Side-chain swaps in a nanobody modelled against a DUF1844 domain-containing protein

The starting design was a 117-residue nanobody, set against a mostly helical part of a DUF1844 domain-containing protein from Methylosinus. All structures and changes in binding described here were computed, and none was measured.

Target sequence: MSAKEPIEEDITQTTASFALYSAYRLIVVVALAGIPLDESRLRDLETEALIDAAEVMEDMRPKASREAISSGLSVARELFEKYRSWRNSA

Starting nanobody sequence: QVQLQESGGGLVEAGGSLRLSCLGSGLISSILGMGWFRQAPGKEREFVASIILSIGITNYADSVKGRFTISRDNAKNTVYLQMSSLKPEDTAVYYCAGFLGSGETVWGQGTQVTVSS

Computed backbone of the complex, before any changes:
């Protein structure tokens, strides 16, 4: 008999991937819209990307554990923090 | 497929106001941002205003700041350009643009705005 639930690592990785993809799409559109990104707007984009990823995961994987989704959001959040740190070192 | 349709253009006296509308249809969930551009005869198309639909941040060309306001009504799939204190140099065909996460831009057909002195 196979497992009743998805593998936690798979859910974590999928959630992080959606968040990063959502952030990428927003950054592209912000550039097309001619909107300069300051720190405040970058945080707004990050927040929207994390919300979008959580909503997508709840819709597509309704049996996924909340802990695995939260872990994936944390992975994405760490990458966003590293990006902001490197950007600010200029 | 995404289709954009502008409306609300027309003839207006200097100092007057108009509200342009841009209605989206089709696969509208693919549009993440929208903008307004304009093209006067013999000139290149120029940026007017833009908005990111999910978070509401906006940008304006310097020439329209304080006079034009972009806004959205997500329930109606519509973006507006409220134009006030209109000047003859605002005369142009106004185009709605939709910005997709793919990097593509979708354009409407344009609506004429003519400001008479």
């Amino acid at each position: 008999m196979s497992a009743k639930e998805p593998i936690e690592e798979d859910i974590t990785q999928t959630t992080a991937s959606f968040a990063l993809y959502s952030a990428y799409r927003l950054i592209v559109v912000v550039a097309l819209a001619g909107i300069p990104l300051d720190e405040s707007r970058l945080r707004d984009l990050e927040t929207e990307a994390l919300i979008d990823a959580a909503e997508v995961m709840e819709d597509m994987r309704p049996k996924a554990s909340r802990e695995a989704i939260s872990s994936g959001l944390s992975v994405a959040r760490e990458l966003f923090e590293k990006y902001r740190s490197w950007r600010n070192s200029a | 497929q995404v289709q954009l349709q502008e409306s609300g253009g027309g003839l207006v006296e200097a100092g007057g106001s108009l509200r342009l509308s841009c209605l989206g249809s089709g696969l509208i969930s693919s549009i993440l941002g929208m903008g307004w551009f304009r093209q006067a005869p013999g000139k290149e198309r120029e940026f007017v205003a833009s908005i990111i639909l999910s978070i509401g941040i906006t940008n304006y060309a310097d020439s329209v700041k304080g006079r034009f306001t972009i806004s959205r009504d997500n329930a109606k799939n519509t973006v507006y350009l409220q134009m006030s204190s209109l000047k003859p140099e605002d005369t142009a065909v106004y185009y709605c643009a939709g910005f997709l996460g793919s990097g593509e831009t979708v354009w409407g057909q344009g609506t004429q705005v003519t400001v008479s002195s």

Residues are numbered sequentially along each chain, without an antibody numbering scheme. The nanobody's Leu32 (CDR1), Ile52 (CDR2) and Phe99 (CDR3) converged on target Val29, within a largely nonpolar patch. In CDR2, Ser50 and Asn59 hydrogen-bonded to the backbone of target Ala33 and Gly34, respectively, while Ser54 and Ile55 lay against target Glu48. Every swap below was made in the nanobody, on the current lead, which was at first the starting design.

Round 1 introduced p.Leu32His + p.Ser50Asp + p.Ser54His. Nanobody Leu32 had touched target Arg25 and Val29, Ser50 had bonded to target Ala33, and Ser54 had met target Glu48. Interaction with the target was predicted to be strongly disfavoured, and the swaps were dropped. No reliable pose emerged, but burying a carboxylate near a backbone carbonyl could have been costly.

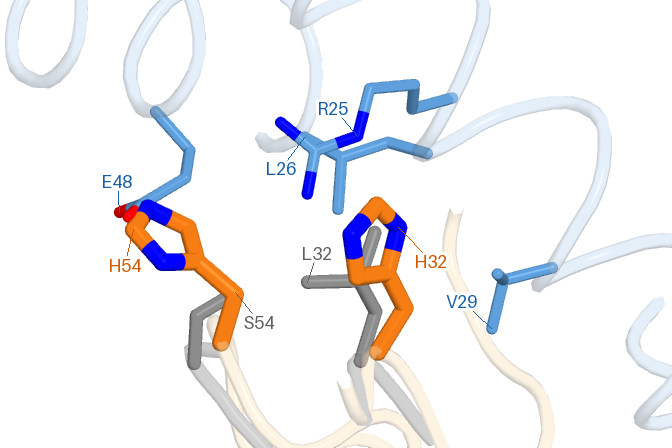
Swaps p.Leu32His and p.Ser54His, laid onto the earlier pose near target Arg25, Val29 and Glu48, with old side chains gray, new ones orange and target residues blue. These views use one predicted model apiece and draw its polar contacts as dashes; the description keeps to bonds found in a majority of the models.

Round 2 combined p.Leu32Pro + p.Ile55Arg + p.Thr105Ser. The leucine had rested on target Arg25 and Val29 and the isoleucine on Glu48, while the threonine, in CDR3, had grazed target Leu32. With these in place, the target was predicted to be engaged far worse than by the current lead. The variant could not be placed with confidence; proline, which restricts the backbone, may have distorted CDR1.

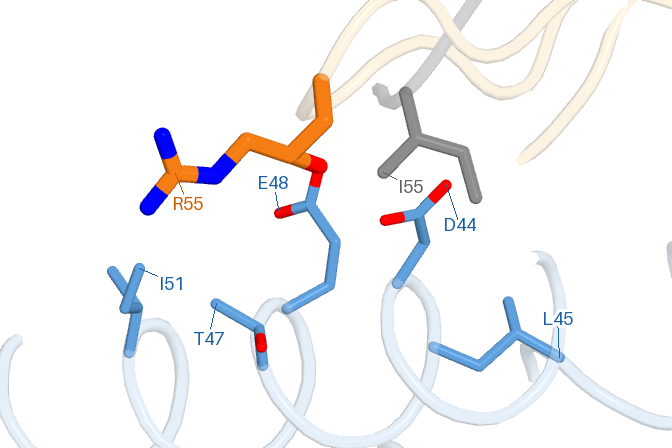
Swap p.Ile55Arg beside target Asp44, Leu45 and Glu48.

Round 3 paired p.Ser54Gly + p.Leu100Phe. Ser54 had adjoined target Glu48, and Leu100, in CDR3, had brushed target Val28, Val29 and Leu32. Next to the current lead, the variant was predicted to bind worse and was set aside. Its pose was uncertain, so a looser CDR2 and a crowded CDR3 both remained possible causes.

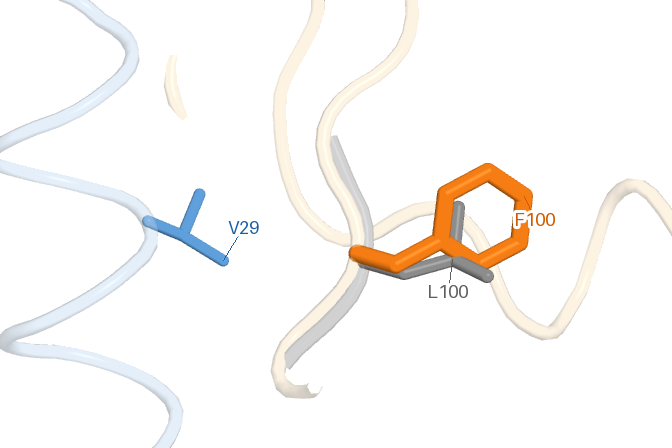
Swap p.Leu100Phe beside target Val29.

Round 4 tested p.Ile57Asp + p.Leu100Tyr. Ile57, in CDR2, had leaned on target Ile35 and Arg41, and Leu100 had skirted the nonpolar patch. In the prediction, this mutant looked like a large step backward. No dependable pose was found. Aspartate might have paired with target Arg41, but would have offered poor cover for target Ile35.

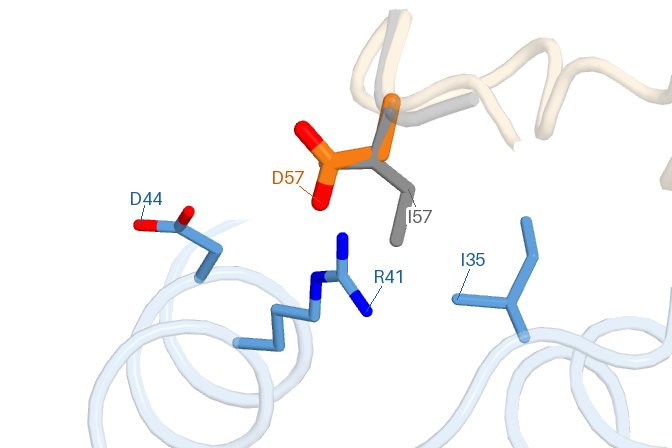
Swap p.Ile57Asp, overlaid on the earlier pose near target Ile35, Arg41 and Asp44.

Round 5 brought p.Ser54Arg + p.Ile55Leu, at neighbouring positions that had both touched target Glu48. Interaction was predicted to be favoured, and this variant became the current lead. Arg54 formed salt bridges with target Glu48, Asp52 and Glu55, while Leu55 kept its contact with target Glu48 and added Asp44 and Leu45. A long, positive side chain probably suited this acidic stretch, and leucine's branching farther from the backbone may have extended its reach. Neither swap was tested alone.

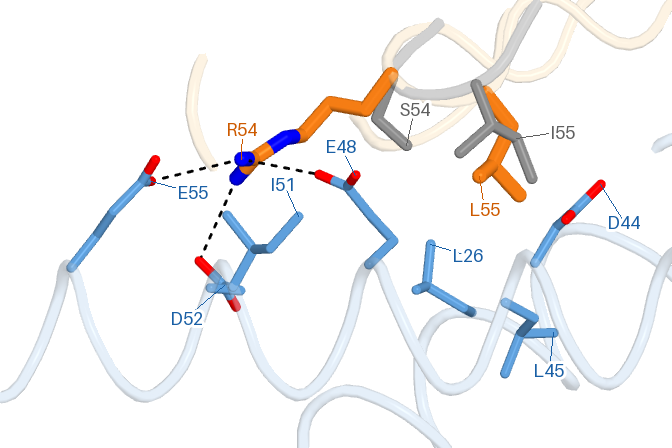
Swaps p.Ser54Arg and p.Ile55Leu among target Asp44, Leu45, Glu48, Asp52 and Glu55.

Round 6 applied p.Gly103Leu + p.Thr105Tyr to CDR3. Both old residues had lightly touched target Leu32, and the glycine also Val28. The target was predicted to be engaged much less well than by the current lead, which was kept. The placement was unreliable; the added bulk, or the loss of glycine's flexibility, may have reshaped the loop.

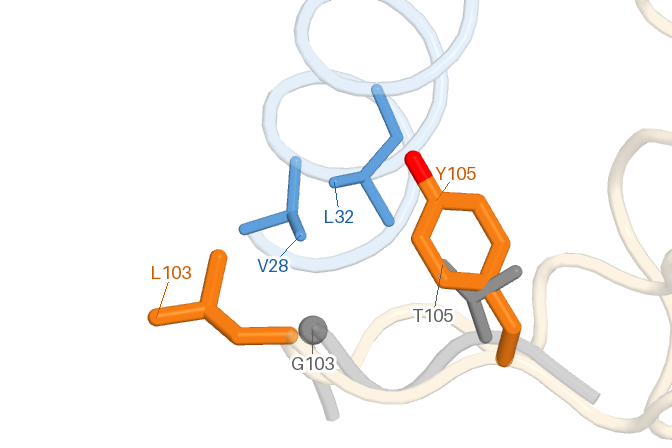
Swaps p.Gly103Leu and p.Thr105Tyr near target Val28 and Leu32.

Round 7 comprised p.Gly33Gln + p.Ser50Asp + p.Thr58Ser. Nanobody Gly33 and Thr58 had grazed target Val29 and Ile35, respectively, and Ser50 had bonded to the backbone of target Ala33. Beside the current lead, the variant was predicted to bind far worse. It yielded no trustworthy pose. Aspartate at nanobody position 50 had now appeared in two poor variants, although never by itself.

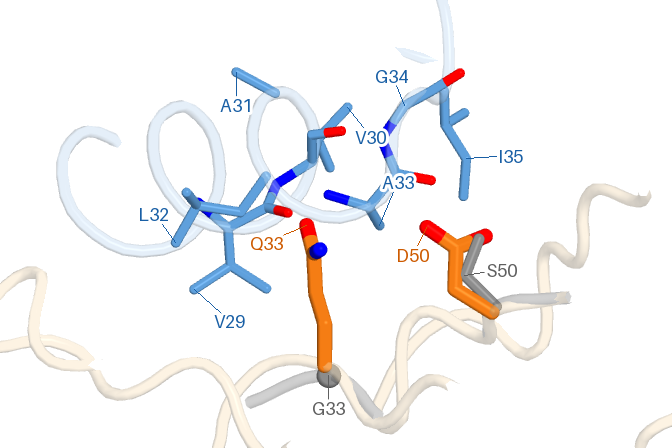
Swaps p.Ser50Asp and p.Gly33Gln, superposed on the earlier pose along target Val29 to Ile35.

Round 8 joined p.Ile52Val + p.Arg54Lys + p.Phe99Tyr. The isoleucine had contacted target Val29, Val30 and Ile35, the arginine the acidic stretch, and the phenylalanine target Val29, Leu32 and Ala33. The mutant looked like an improvement in the model and became the current lead. Val52 retained the target valines but not Ile35, Lys54 bridged to target Glu48 and Asp52 but not Glu55, and Tyr99 kept the old ring's partners. Leu55 also lost touch with target Glu48. Each swap preserved the general character of its position, but the contacts did not explain the gain.

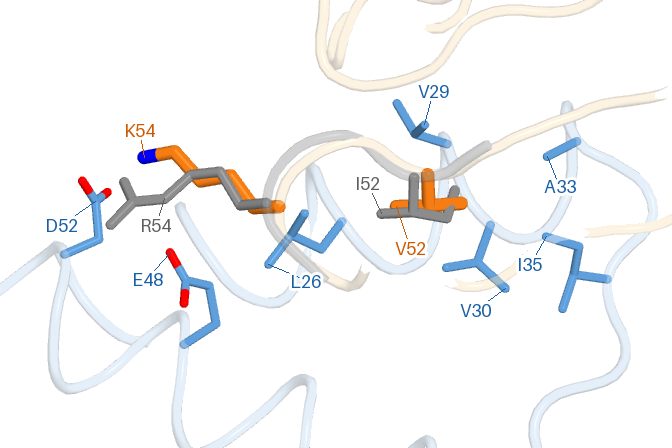
Swaps p.Ile52Val and p.Arg54Lys near target Val29, Val30, Ile35, Glu48 and Asp52.

Round 9 introduced p.Val52Trp + p.Leu100Val + p.Gly101Glu. Val52 had sat against target Val29 and Val30, Leu100 had edged the same patch, and Gly101 had skimmed target Tyr24, Arg25, Val28 and Val29. Interaction was predicted to be heavily disfavoured, leaving the current lead unchanged. The pose was unresolved, but tryptophan may have been too large for a space that had held valine or isoleucine.

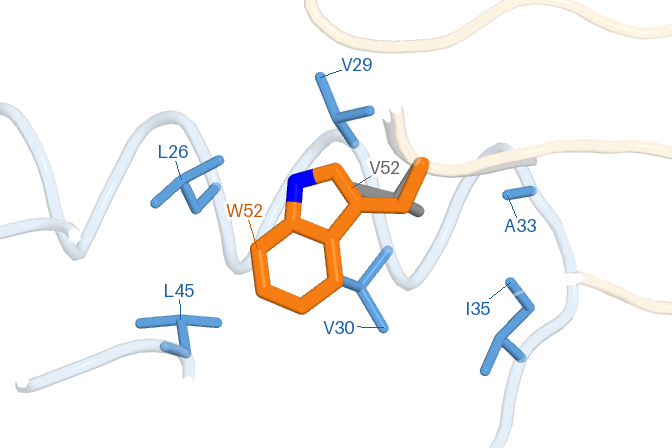
Swap p.Val52Trp, laid onto the earlier pose among target Leu26, Val29, Val30 and Ile35.

Round 10 tested p.Leu55Trp + p.Asn59Leu + p.Gly101Phe. Leu55 had touched target Asp44 and Leu45, Asn59 had bonded to target Gly34 and rested on Ile35, and Gly101 had made only glancing contacts. The target was predicted to be engaged far worse than by the current lead. No convincing pose resulted. Leucine could not have supplied the asparagine's side-chain hydrogen bond, and either new ring may have caused crowding.

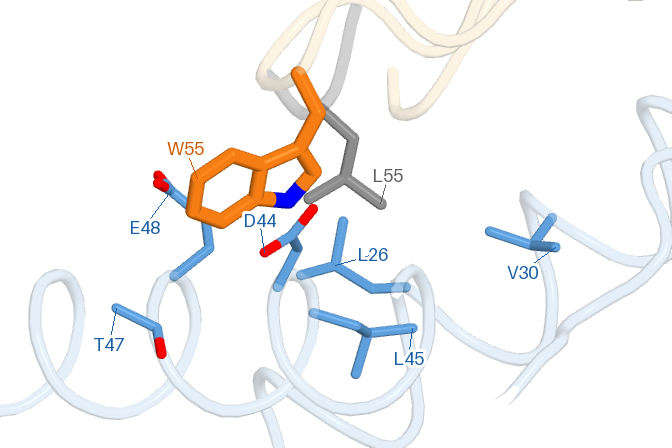
Swap p.Leu55Trp, overlaid on the earlier pose near target Asp44, Leu45 and Glu48.

Round 11 combined p.Leu32Trp + p.Leu100Arg + p.Thr105Ile. Nanobody Leu32 had lain on target Arg25 and Val29, whereas Leu100 and Thr105 had been peripheral, both brushing target Leu32. Next to the current lead, the variant was predicted to bind better, and it took over. Trp32 kept the old contacts and spread to target Ser22, Leu26 and Asp52, while Arg100 and Ile105 stayed marginal. Lys54 additionally reached target Leu26, and Asn59 gained a hydrogen bond to the backbone of target Ala33. The broad indole ring plausibly covered surface that leucine had left exposed, though its contribution was not isolated.

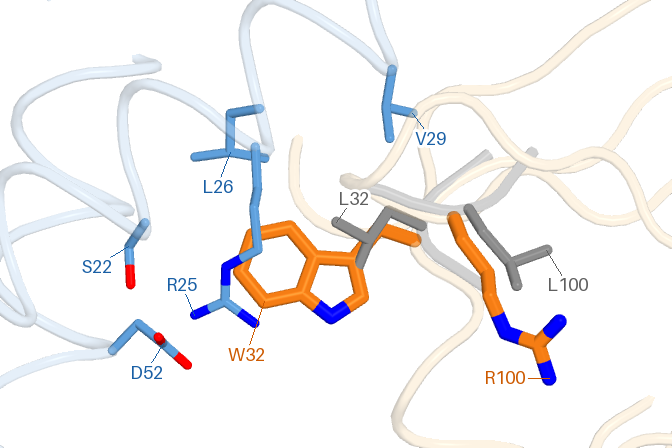
Swaps p.Leu32Trp and p.Leu100Arg with target Ser22, Arg25, Leu26, Val29 and Asp52.

Round 12 paired p.Trp32Tyr + p.Lys54Ser. The tryptophan had spanned target Ser22, Arg25, Leu26, Val29 and Asp52; the lysine had touched target Leu26 and Glu48 and bridged to Asp52. As modelled, the mutant looked like a major step backward and was discarded. Tyr32 hydrogen-bonded to target Arg25 but touched only that residue and Val29, Ser54 met only target Glu48, and Val52 lost target Val29. The new bond apparently could not offset the narrower coverage and the missing salt bridge.

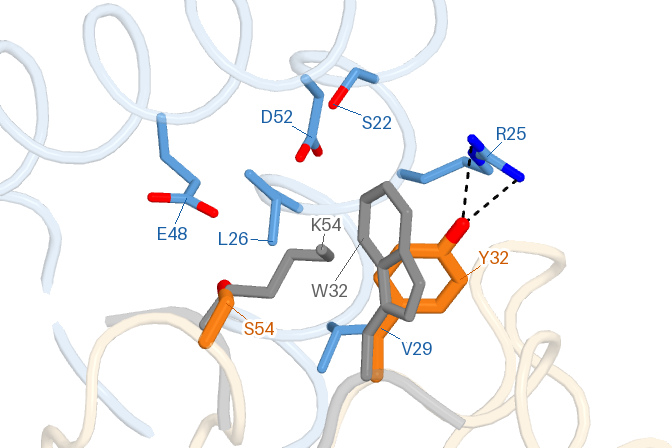
Swaps p.Trp32Tyr and p.Lys54Ser near target Arg25, Leu26, Val29, Glu48 and Asp52.

Round 13 brought p.Leu55Met + p.Asn59Phe + p.Ser102Leu. In the current lead, Leu55 had contacted target Asp44, Leu45 and Glu48, Asn59 had bonded to target Ala33 and Gly34, and Ser102 had grazed target Val28. Interaction was predicted to be strongly disfavoured, and nothing was carried forward. The pose was doubtful; as in round 10, losing the asparagine's hydrogen bonding may have contributed.

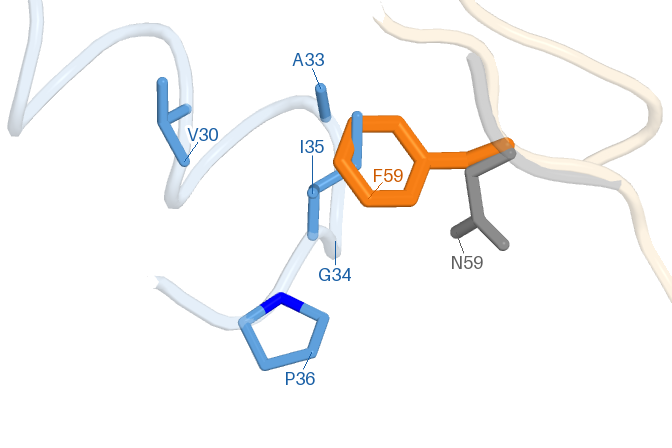
Swap p.Asn59Phe, superposed on the earlier pose beside target Ala33, Gly34 and Ile35.

Round 14 applied p.Lys54Ile + p.Tyr99Phe. Lys54 had paired with target Asp52, and Tyr99 had covered target Val29, Leu32 and Ala33. The target was predicted to be engaged much worse than by the current lead. The variant found no secure placement. Because phenylalanine had made the same contacts in earlier designs, the lost charge was the likelier cause.

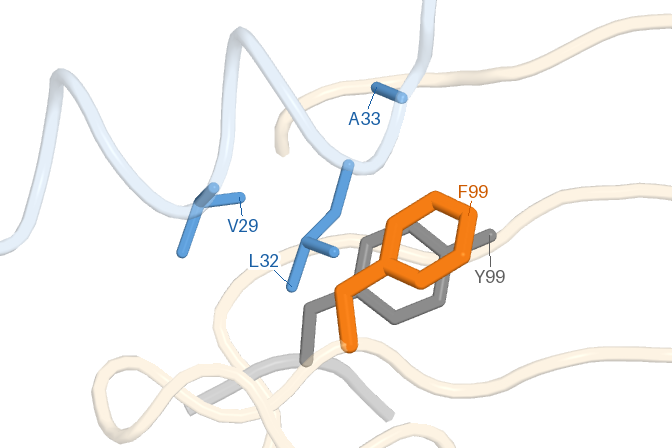
Swap p.Tyr99Phe beside target Val29, Leu32 and Ala33.

Round 15 joined p.Ser50Met + p.Gly103Phe. The serine had bonded to target Ala33, and the glycine had lain just within reach of target Val28 and Leu32. Next to the current lead, the variant was predicted to bind far worse. Its pose could not be established, but both swaps added bulk where room may have been scarce, and methionine lacked the serine's hydroxyl.

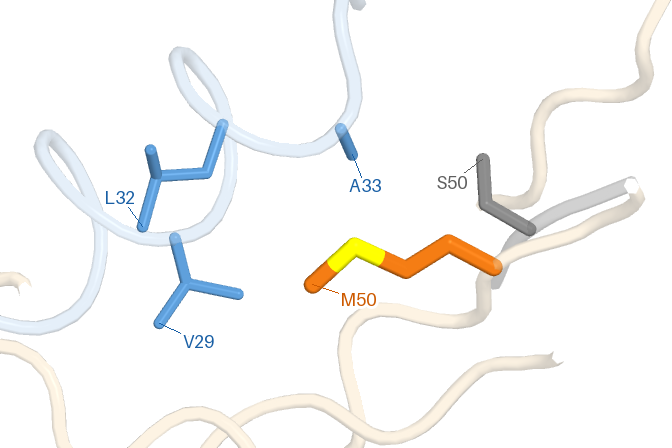
Swap p.Ser50Met near target Val29, Leu32 and Ala33.

Round 16 comprised p.Gly33Glu + p.Lys54Asp + p.Gly103Asp. The glycines had brushed target Val29 (Gly33) and Val28 and Leu32 (Gly103), and the lysine had bridged to target Asp52. By prediction, the mutant looked like a severe setback and was dropped. No credible pose was obtained. Asp54 would probably have been repelled by target Glu48 and Asp52, and the other carboxylates would have faced nonpolar surface.

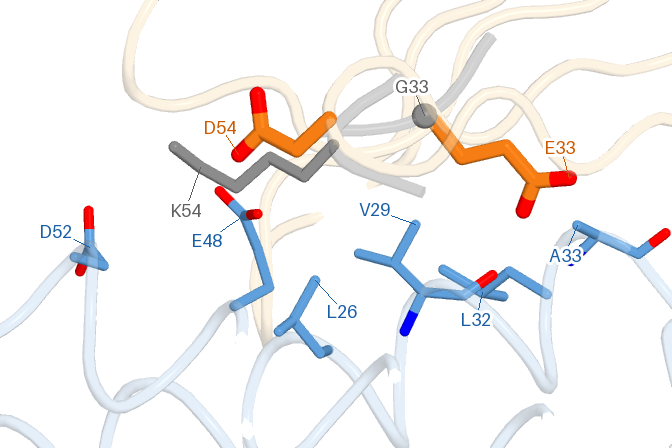
Swaps p.Lys54Asp and p.Gly33Glu, laid onto the earlier pose near target Val29, Glu48 and Asp52.

The best design overall came from round 11 and differed from the start by p.Leu32Trp + p.Ile52Val + p.Ser54Lys + p.Ile55Leu + p.Phe99Tyr + p.Leu100Arg + p.Thr105Ile. It was predicted to bind far better than the starting design, with a confidently modelled interface.

Final nanobody sequence: QVQLQESGGGLVEAGGSLRLSCLGSGLISSIWGMGWFRQAPGKEREFVASIVLKLGITNYADSVKGRFTISRDNAKNTVYLQMSSLKPEDTAVYYCAGYRGSGEIVWGQGTQVTVSS

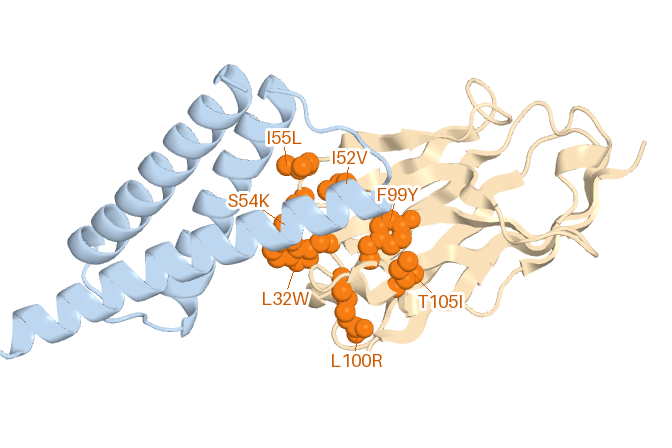
The whole final complex, with the target pale blue, the nanobody pale orange and side chains differing from the start shown as orange spheres.

Taken together, the predictions favoured close cover of the surface around target Val29, using tryptophan at nanobody position 32, a modest aliphatic residue at 52 and an aromatic ring at 99. They favoured lysine or arginine at nanobody position 54, facing target Glu48 and Asp52, with Leu55 against target Leu45 and Ile57 against target Ile35. Nanobody Ser50 and Asn59, which held the target backbone at Ala33 and Gly34, were best retained. The predictions disfavoured variants that added acidic side chains, removed the charge at position 54, put tryptophan at 52 or 55, or replaced nanobody Gly33, Gly101 or Gly103. Because swaps always came in groups, these preferences remained inferences at any single position.